The target is a CoA-binding domain-containing protein from Bacteroidota.

Target sequence: MSDKKKTVVLGASPNPDRYSFLAVNKLTAHGHPVVAIGKKAAQIGNIPISTDHPSQEDVDTVTLYMNPGNQKEYYDYIMNLHPKRIIFNPGTENDELAKMAGEKGIDTLEACTLVLLSTGQY

Starting nanobody, numbered sequentially along the chain: QVQLVESGGGLVQAGGSLRLSCAASGRLSSNYLMGWFRQAQGKEREFVATIFLIDGFTYYTNSVKGRFTISRDDATNTVYLQMNSLKPEDTAIYYCAAFNLLSSGDELSSSRADYWGQGTQVTVSS

This is the structural model for those sequences.
């Protein structure tokens, strides 16, 4: 049984043709606990999309599906989650957040979450 | 440039079956996903099903789960949509599309396909 990586998905969407929607579904299919956070309260299967910043413990990964400008409101939240890593999906790369993460001992990775899951590299 | 060509549409009675094909003119890298979308007259395009070329993972919109199956044949660069138990509500133009997973993580990036087919009409009569 592979290790479960509790994942916070920032920029989650209920639209099934969005990569964040597919990521929530694929993470769940791989057995990872998922917290989905986005701008619109909705459901992705059994996973609710929250519009607030719920406190979470034991977060392994934060994966970003929002541009750097939209990431700014989540800086404090991400730092308080203190994940083991942050994944910057293509188009979400943010040197400012990566520097902040590095100062706190949080690993950063520029990669596609869907590809990592598909190749067994998650 | 890859071209996507759909075929297999037509007129069918409710409860019937159709199999749509999406032939690609060249090989797509494994970093693509392939999907089927449909657009009924006067409606917005909606997602139907997708398949990941890397590992074959599939996802279906709720209204077609259990009735539709997406599959692929890498030898012929073809993706299929088997549609069973068809309903009048399935009437639409069906489009095949291909998306590069590495192109963008923007919240709208998955709506931008690298390649779209011309569409094939499916009409389900009551």
């Amino acid at each position: 049984m592979s290790d479960k990586k509790k994942t916070v998905v920032l920029g989650a969407s209920p639209n099934p043709d969005r990569y964040s929607f597919l990521a929530v579904n694929k993470l769940t299919a791989h057995g990872h606990p998922v917290v989905a956070i986005g701008k619109k309260a909705a459901q992705i299967g059994n996973i609710p999309i929250s519009t607030d910043h719920p406190s979470q413990e034991d977060v392994d990964t934060v994966t970003l599906y929002m541009n750097p400008g939209n990431q700014k409101e989540y800086y404090d939240y991400i730092m308080n989650l203190h994940p083991k890593r942050i994944i910057f999906n293509p188009g979400t790369e943010n040197d400012e957040l990566a520097k902040m993460a590095g100062e706190k001992g949080i690993d950063t990775l520029e990669a596609c979450t869907l590809v990592l899951l598909s190749t067994g590299q998650y | 440039q890859v071209q996507l060509v759909e075929s297999g549409g037509g007129l069918v009675q409710a409860g019937g079956s159709l199999r749509l094909s999406c032939a690609a003119s060249g090989r797509l890298s494994s970093n693509y996903l392939m999907g089927w979308f449909r657009q009924a007259q006067g409606k917005e395009r909606e997602f139907v099903a997708t398949i990941f070329l890397i590992d074959g993972f599939t996802y279906y919109t709720n209204s077609v789960k259990g009735r539709f199956t997406i599959s692929r044949d890498d030898a012929t660069n073809t993706v299929y949509l088997q549609m069973n138990s068809l309903k009048p509500e399935d009437t639409a133009i069906y489009y095949c599309a291909a998306f590069n997973l590495l192109s963008s993580g923007d919240e709208l990036s998955s709506s931008r396909a690298d390649y779209w087919g011309q569409g094939t009409q499916v009409t389900v009569s009551s």

All structures and binding effects described here are predicted by computation, not measured in a laboratory.

The first candidate combines N100I, E107W, S110Y and S111H in the binder's CDR3. N100 hydrogen-bonds through its backbone to target Y19, and E107 and S111 graze target R18 and D17, respectively. S110 hydrogen-bonds to the backbone of target D17 and R18 and rests against D17 and Y19. For this mutant, predicted binding is greatly diminished, and the starting nanobody remains the working design. No reliable pose emerges. Larger side chains may crowd this target loop, but no single substitution can be blamed.

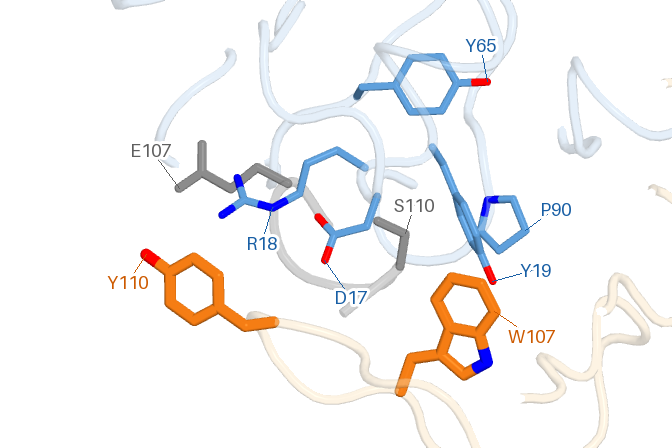
E107W and S110Y overlaid on the earlier pose near target D17, R18 and Y19, with old side chains gray, new ones orange and target residues blue. Dashes in these pictures mark polar contacts in a single prediction; the text follows the consensus of the predictions, so the two can differ.

R112T replaces a CDR3 arginine that has no stable contact with the target. With this variant, predicted affinity increases, and it becomes the working design. The threonine makes no stable contact either, and binder N100 loses its hydrogen bond to target Y19, so the contacts do not explain the gain.

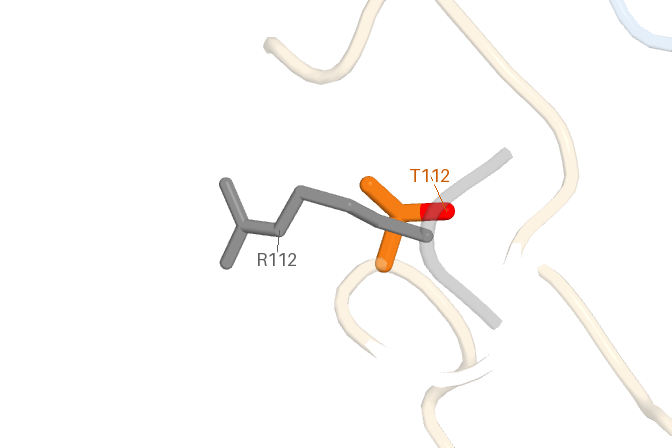
R112T on the binder, with no target residue near enough to be drawn.

The next candidate pairs S29D in CDR1 with L102V, G105S and A113P in CDR3. Binder S29 and A113 have no lasting target contact, L102 brushes target P90, C112 and V115, and G105 brushes target Y19. Together, the substitutions are predicted to strongly disfavor complex formation and are dropped. The model finds no dependable pose. Losing a glycine and adding a proline could distort CDR3, though the individual effects cannot be separated.

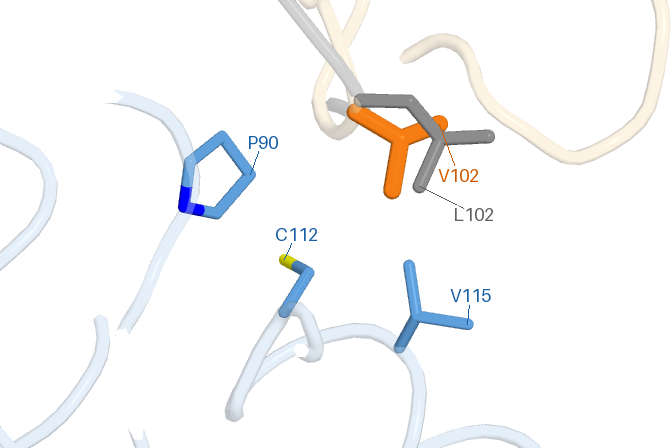
L102V overlaid on the earlier pose beside target P90, C112 and V115.

N100S, L102F, D106G and E107K all fall in CDR3. Binder N100 lightly touches target Y19, and L102 grazes target P90, C112 and V115. D106 shares a backbone hydrogen bond with target Y19, while E107 forms a salt bridge with target R18. The variant behaves as an improved binder in the prediction, and all four substitutions enter the working design.

Binder S100 and G106 both hydrogen-bond to target Y19 through their backbones, F102 packs against target C112 and V115, and K107 lies along target D17 and R18 without the salt bridge. In CDR2, F52 gains contact with target K26, D55 gains a hydrogen bond to target S118, and F57 trades target A29 for N25. Binder L101 loses target Y19. Fuller hydrophobic packing may contribute, but the credit belongs to the set.

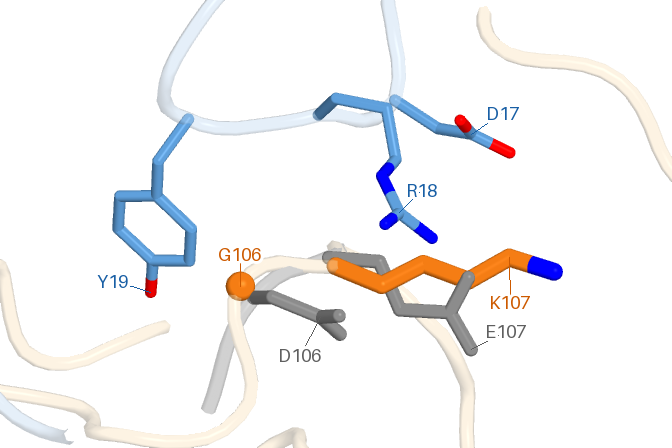
D106G and E107K beside target D17, R18 and Y19.

F57L changes a CDR2 ring that lies against N25 and K26 on a target helix. Predicted binding is sharply diminished for the mutant, so F57 stays. Leucine keeps K26 but loses N25, and nearby binder D55 loses both its packing and its hydrogen bond with target S118. A broad ring probably covers this helix better than a smaller aliphatic side chain.

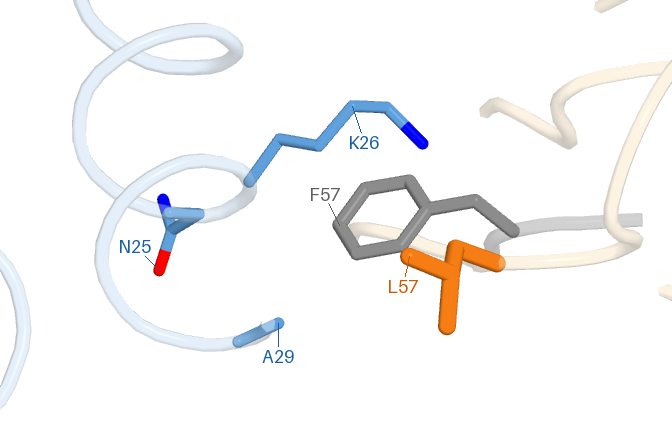
F57L facing target N25, K26 and A29.

L108D alters a CDR3 leucine that packs against target D17 and Y19 and shares a backbone hydrogen bond with D17. The variant's computed affinity falls far below that of the working design, and it is discarded. No trustworthy pose is found. Aspartate would remove nonpolar surface and put a negative charge near target D17, both plausible costs.

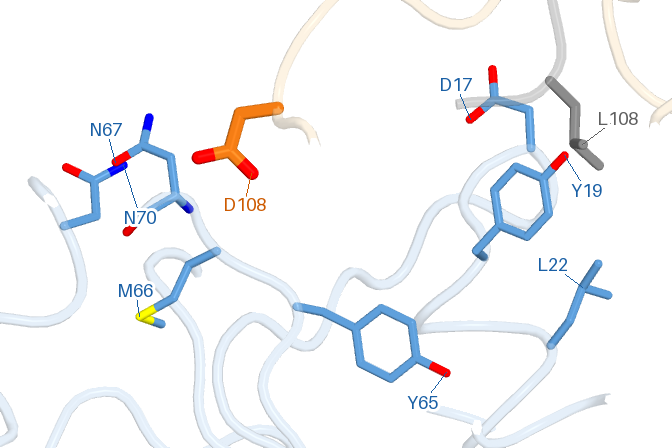
L108D overlaid on the earlier pose among target residues including D17, Y19 and L22.

F52M replaces a CDR2 phenylalanine that touches L22, K26 and L114 on the target's helices. The substitution is predicted to disfavor complex formation and is not kept. Methionine retains K26 and L114 but loses L22. Binder I54 picks up target V115, while binder S103 loses target Y19. A flexible chain may fill this space less well than a rigid ring.

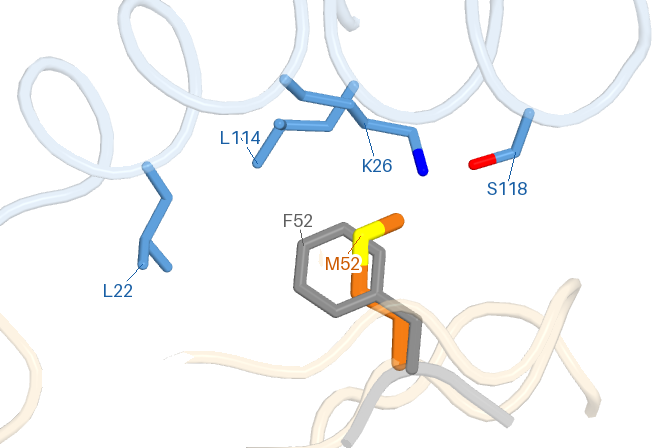
F52M among target L22, K26, L114 and S118.

L108I swaps the binder leucine that rests on target D17 and Y19 for its isomer. The variant is modelled as a severely compromised binder, and leucine stays. Isoleucine keeps the same packing and the backbone hydrogen bond to D17. Elsewhere, binder S103 loses target Y19 and F57 shifts from target N25 to A29. The local contacts do not account for so large a drop, though branching closer to the backbone might strain CDR3.

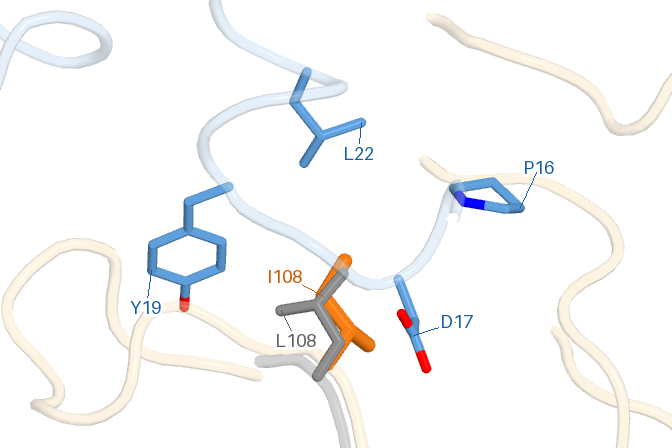
L108I next to target P16, D17, Y19 and L22.

S100R lengthens a CDR3 residue whose backbone hydrogen-bonds to target Y19. The mutant's expected binding is diminished, so the working design keeps serine. The bond to Y19 survives, but arginine adds no contact and binder D55 loses its hydrogen bond to target S118. Any cost of the long, charged side chain appears to be indirect.

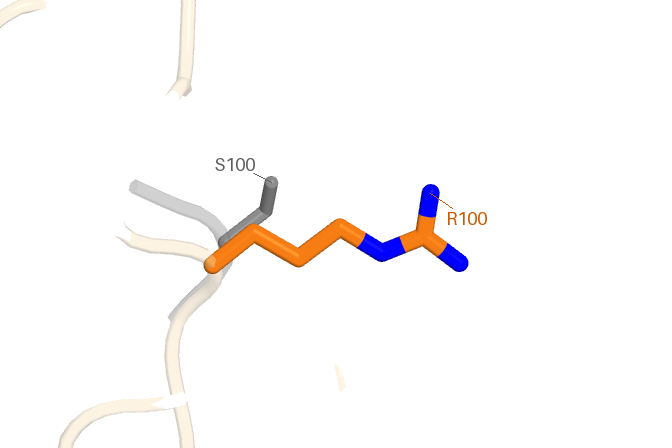
S100R on the binder, with no target residue within drawing range.

F52G removes the binder side chain that meets target L22, K26 and L114. Predicted affinity decreases relative to the working design, and F52 is retained. Glycine has no stable target contact, and binder Y59 loses target F21 and N25. Binder F47, I54 and F57 gain target D17, V115 and A29, respectively, but apparently cannot compensate. Taken with the methionine result, this suggests that the ring helps seat CDR2 against the helices.

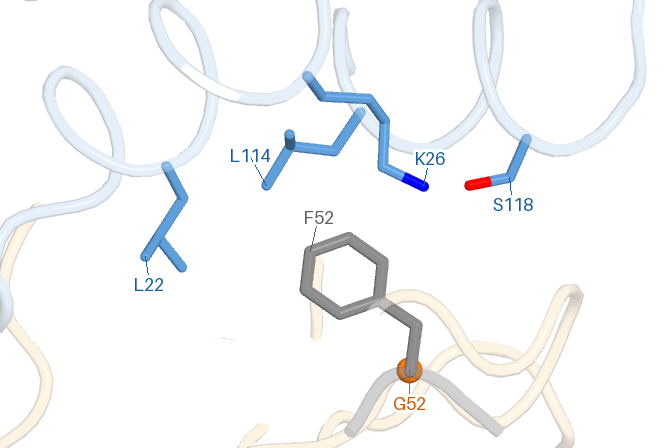
F52G with target L22, K26, L114 and S118.

F57V puts a short, branched side chain in place of the binder ring on target N25 and K26. It is predicted to weigh heavily against complex formation and is set aside. Valine only grazes K26, binder D55 stops packing against target S118, and binder Y59 loses target F21. As with leucine, hydrophobicity seems insufficient without the reach and flat face of a ring.

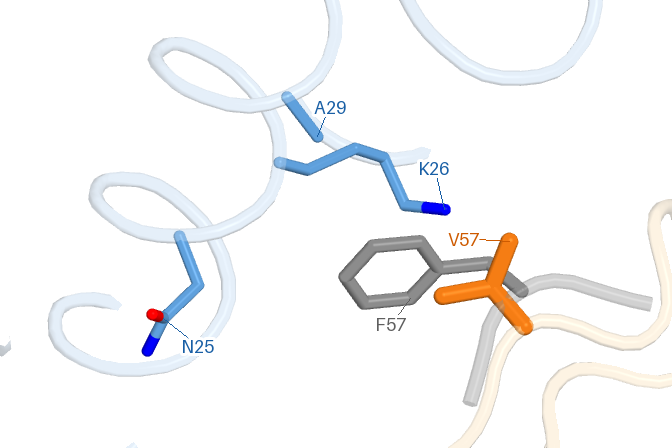
F57V opposite target N25, K26 and A29.

L108Y introduces an aromatic residue where the binder's leucine contacts target D17 and Y19. In the model the variant behaves as a much poorer binder, and it is not adopted. Tyrosine keeps the old contacts, reaches target L22 and hydrogen-bonds to the backbone of target P16, while binder S103 loses target Y19. The added contacts do not explain the result. As with isoleucine, a different shape here may disturb the rest of CDR3.

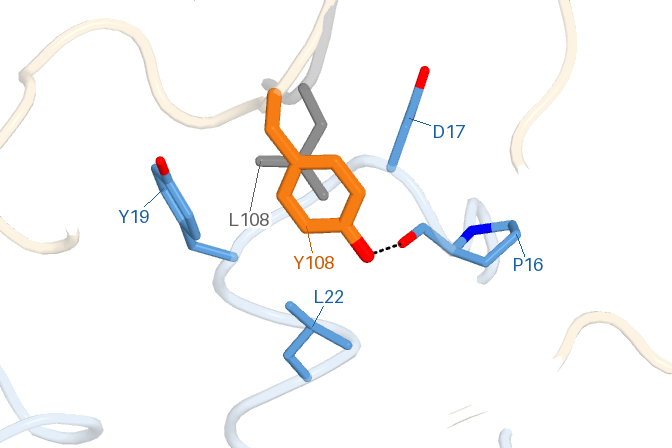
L108Y alongside target P16, D17, Y19 and L22.

Another candidate combines L33R in CDR1, D55A in CDR2, and F99D and L108P in CDR3. Binder L33 skims target Y19 and L22, and F99 skims Y19. D55 forms a salt bridge with target K26 and both packs against and hydrogen-bonds to target S118, while L108 holds target D17 and Y19. Predicted binding of the mutant is greatly diminished, and none of the substitutions is kept. There is no reliable pose. Losing the salt bridge, adding charges at nonpolar positions and removing a backbone NH with proline could each contribute.

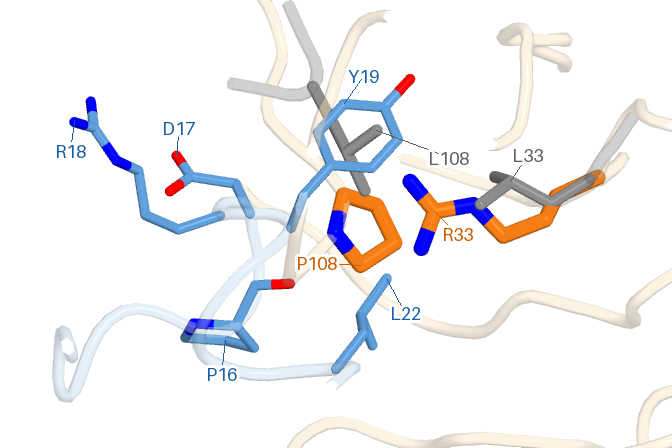
L108P and L33R overlaid on the earlier pose near target P16, D17, R18, Y19 and L22.

D55Y changes only the CDR2 aspartate that links target K26 and S118. Computed affinity drops far below that of the working design, so D55 stays. The variant cannot be placed on the target with confidence. Tyrosine cannot form the salt bridge and may be too bulky for the site, which suggests a need for a compact acidic residue.

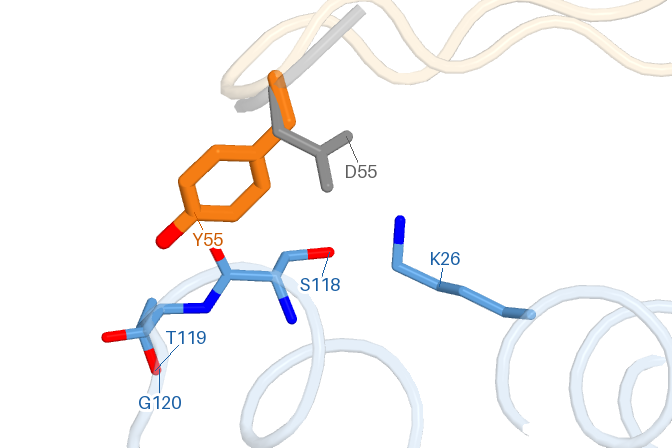
D55Y overlaid on the earlier pose by target K26, S118, T119 and G120.

S104Y enlarges a CDR3 serine that sits against P90 in a target loop. The substitution likely disfavors complex formation, by prediction, and is left out. Tyrosine makes only glancing contact with target Y19, P90 and G91. Binder F52 loses target K26 and S103 loses target Y19, although F57 gains target A29. The ring seems to find no pocket to replace serine's close fit.

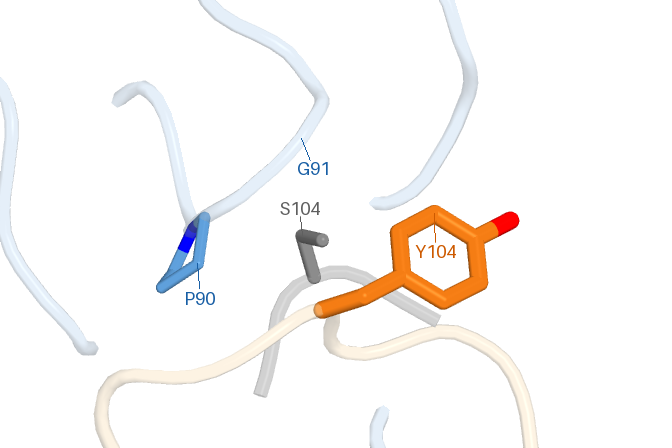
S104Y beside target P90 and G91.

S103D adds a charge at a CDR3 position that packs against target Y19. The variant is predicted to be a compromised binder, and serine is kept. Aspartate merely brushes target Y19 and P90. Binder S104 gains target Y19 and F57 gains target A29, but S100 and D55 lose their hydrogen bonds to target Y19 and S118, and F102 loses target C112. A carboxylate probably suits this aromatic and proline surface poorly.

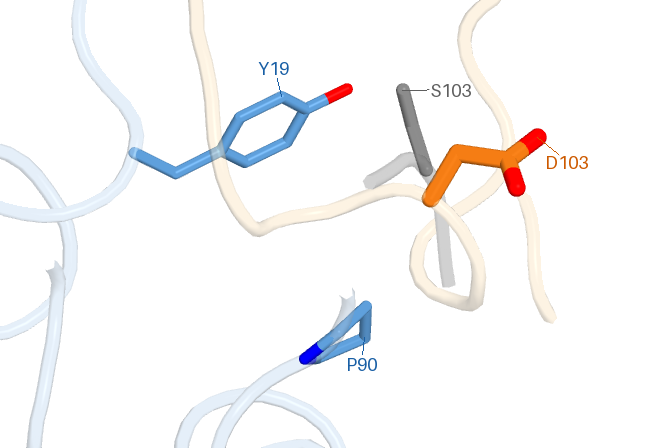
S103D near target Y19 and P90.

F57W exchanges the binder phenylalanine on target N25 and K26 for tryptophan. Predicted binding of the mutant is enhanced, and W57 joins the working design. It touches the same target residues, and the only new feature is a like-charge approach of binder K107 to target R18, which is unlikely to help. The broader ring may cover N25 and the long K26 side chain more fully, consistent with the losses for leucine and valine.

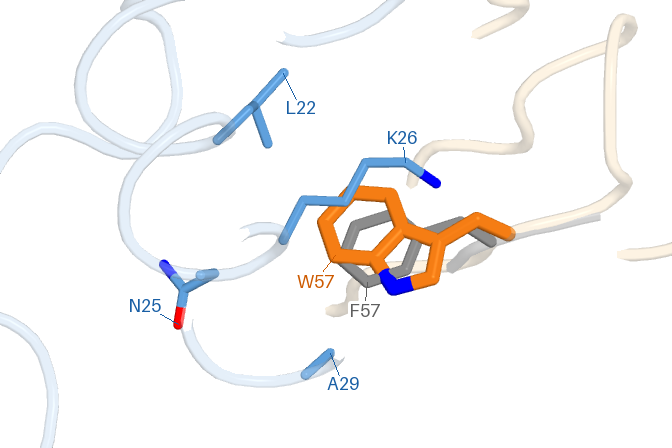
F57W with target L22, N25, K26 and A29.

L108I is now tested with W57 in place, again replacing the leucine against target D17 and Y19. Predicted affinity is far lower than for the working design, and L108 remains. Isoleucine keeps those contacts and the backbone hydrogen bond, and adds target L22. Binder F52 trades target K26 for L22 and I54 gains target V115, while S103 loses target Y19 and K107 loses target D17. The same result in both backgrounds suggests that leucine's particular shape matters.

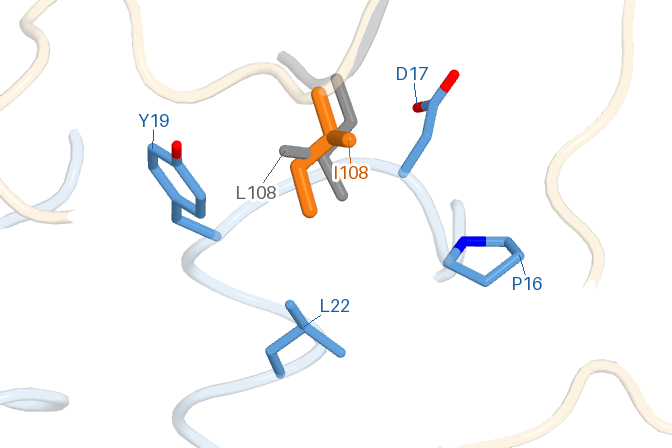
L108I in the W57 design, beside target P16, D17, Y19 and L22.

The best design overall carries F57W, N100S, L102F, D106G, E107K and R112T. It has a confidently modelled interface and is predicted to bind far better than the starting nanobody.

Final sequence: QVQLVESGGGLVQAGGSLRLSCAASGRLSSNYLMGWFRQAQGKEREFVATIFLIDGWTYYTNSVKGRFTISRDDATNTVYLQMNSLKPEDTAIYYCAAFSLFSSGGKLSSSTADYWGQGTQVTVSS

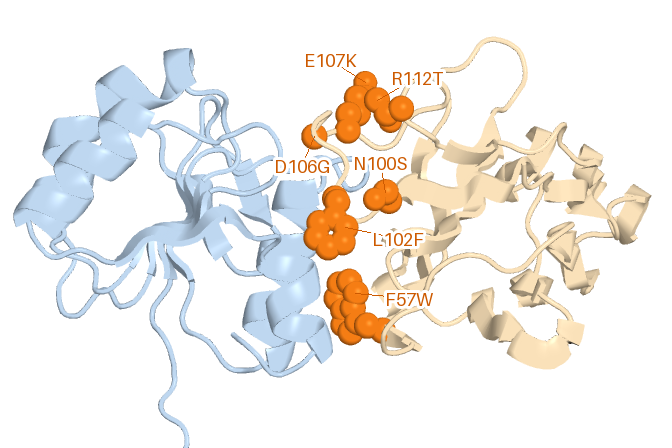
The final complex, with the target pale blue, the binder pale orange and side chains that differ from the start as orange spheres.

Against this target's helices, the predictions favor aromatic CDR2 side chains: phenylalanine at binder position 52 for target K26 and L114, and a large ring at 57, best tryptophan among those tried, for target N25 and K26. They also favor keeping binder D55, which ties target K26 to S118. Binder Y59 covers target F21, L22 and N25, I54 meets target S118 and T119, and framework F47 meets target P16, though none of these is varied.

In CDR3, binder L101 and F102 supply hydrophobic packing around target C112, L114 and V115, while the backbones of binder S100, G106 and L108 hydrogen-bond to target Y19 or D17. The predictions favor leucine specifically at 108 and small, neutral residues at 100, 103 and 104. The support for F102, G106 and K107 comes only as part of a set, and the benefit of binder T112 is unexplained. The predictions argue against giving up the rings at 52 and 57, replacing D55 or L108, and adding charge at 100 or 103 or bulk at 104, even when a substitution adds contacts.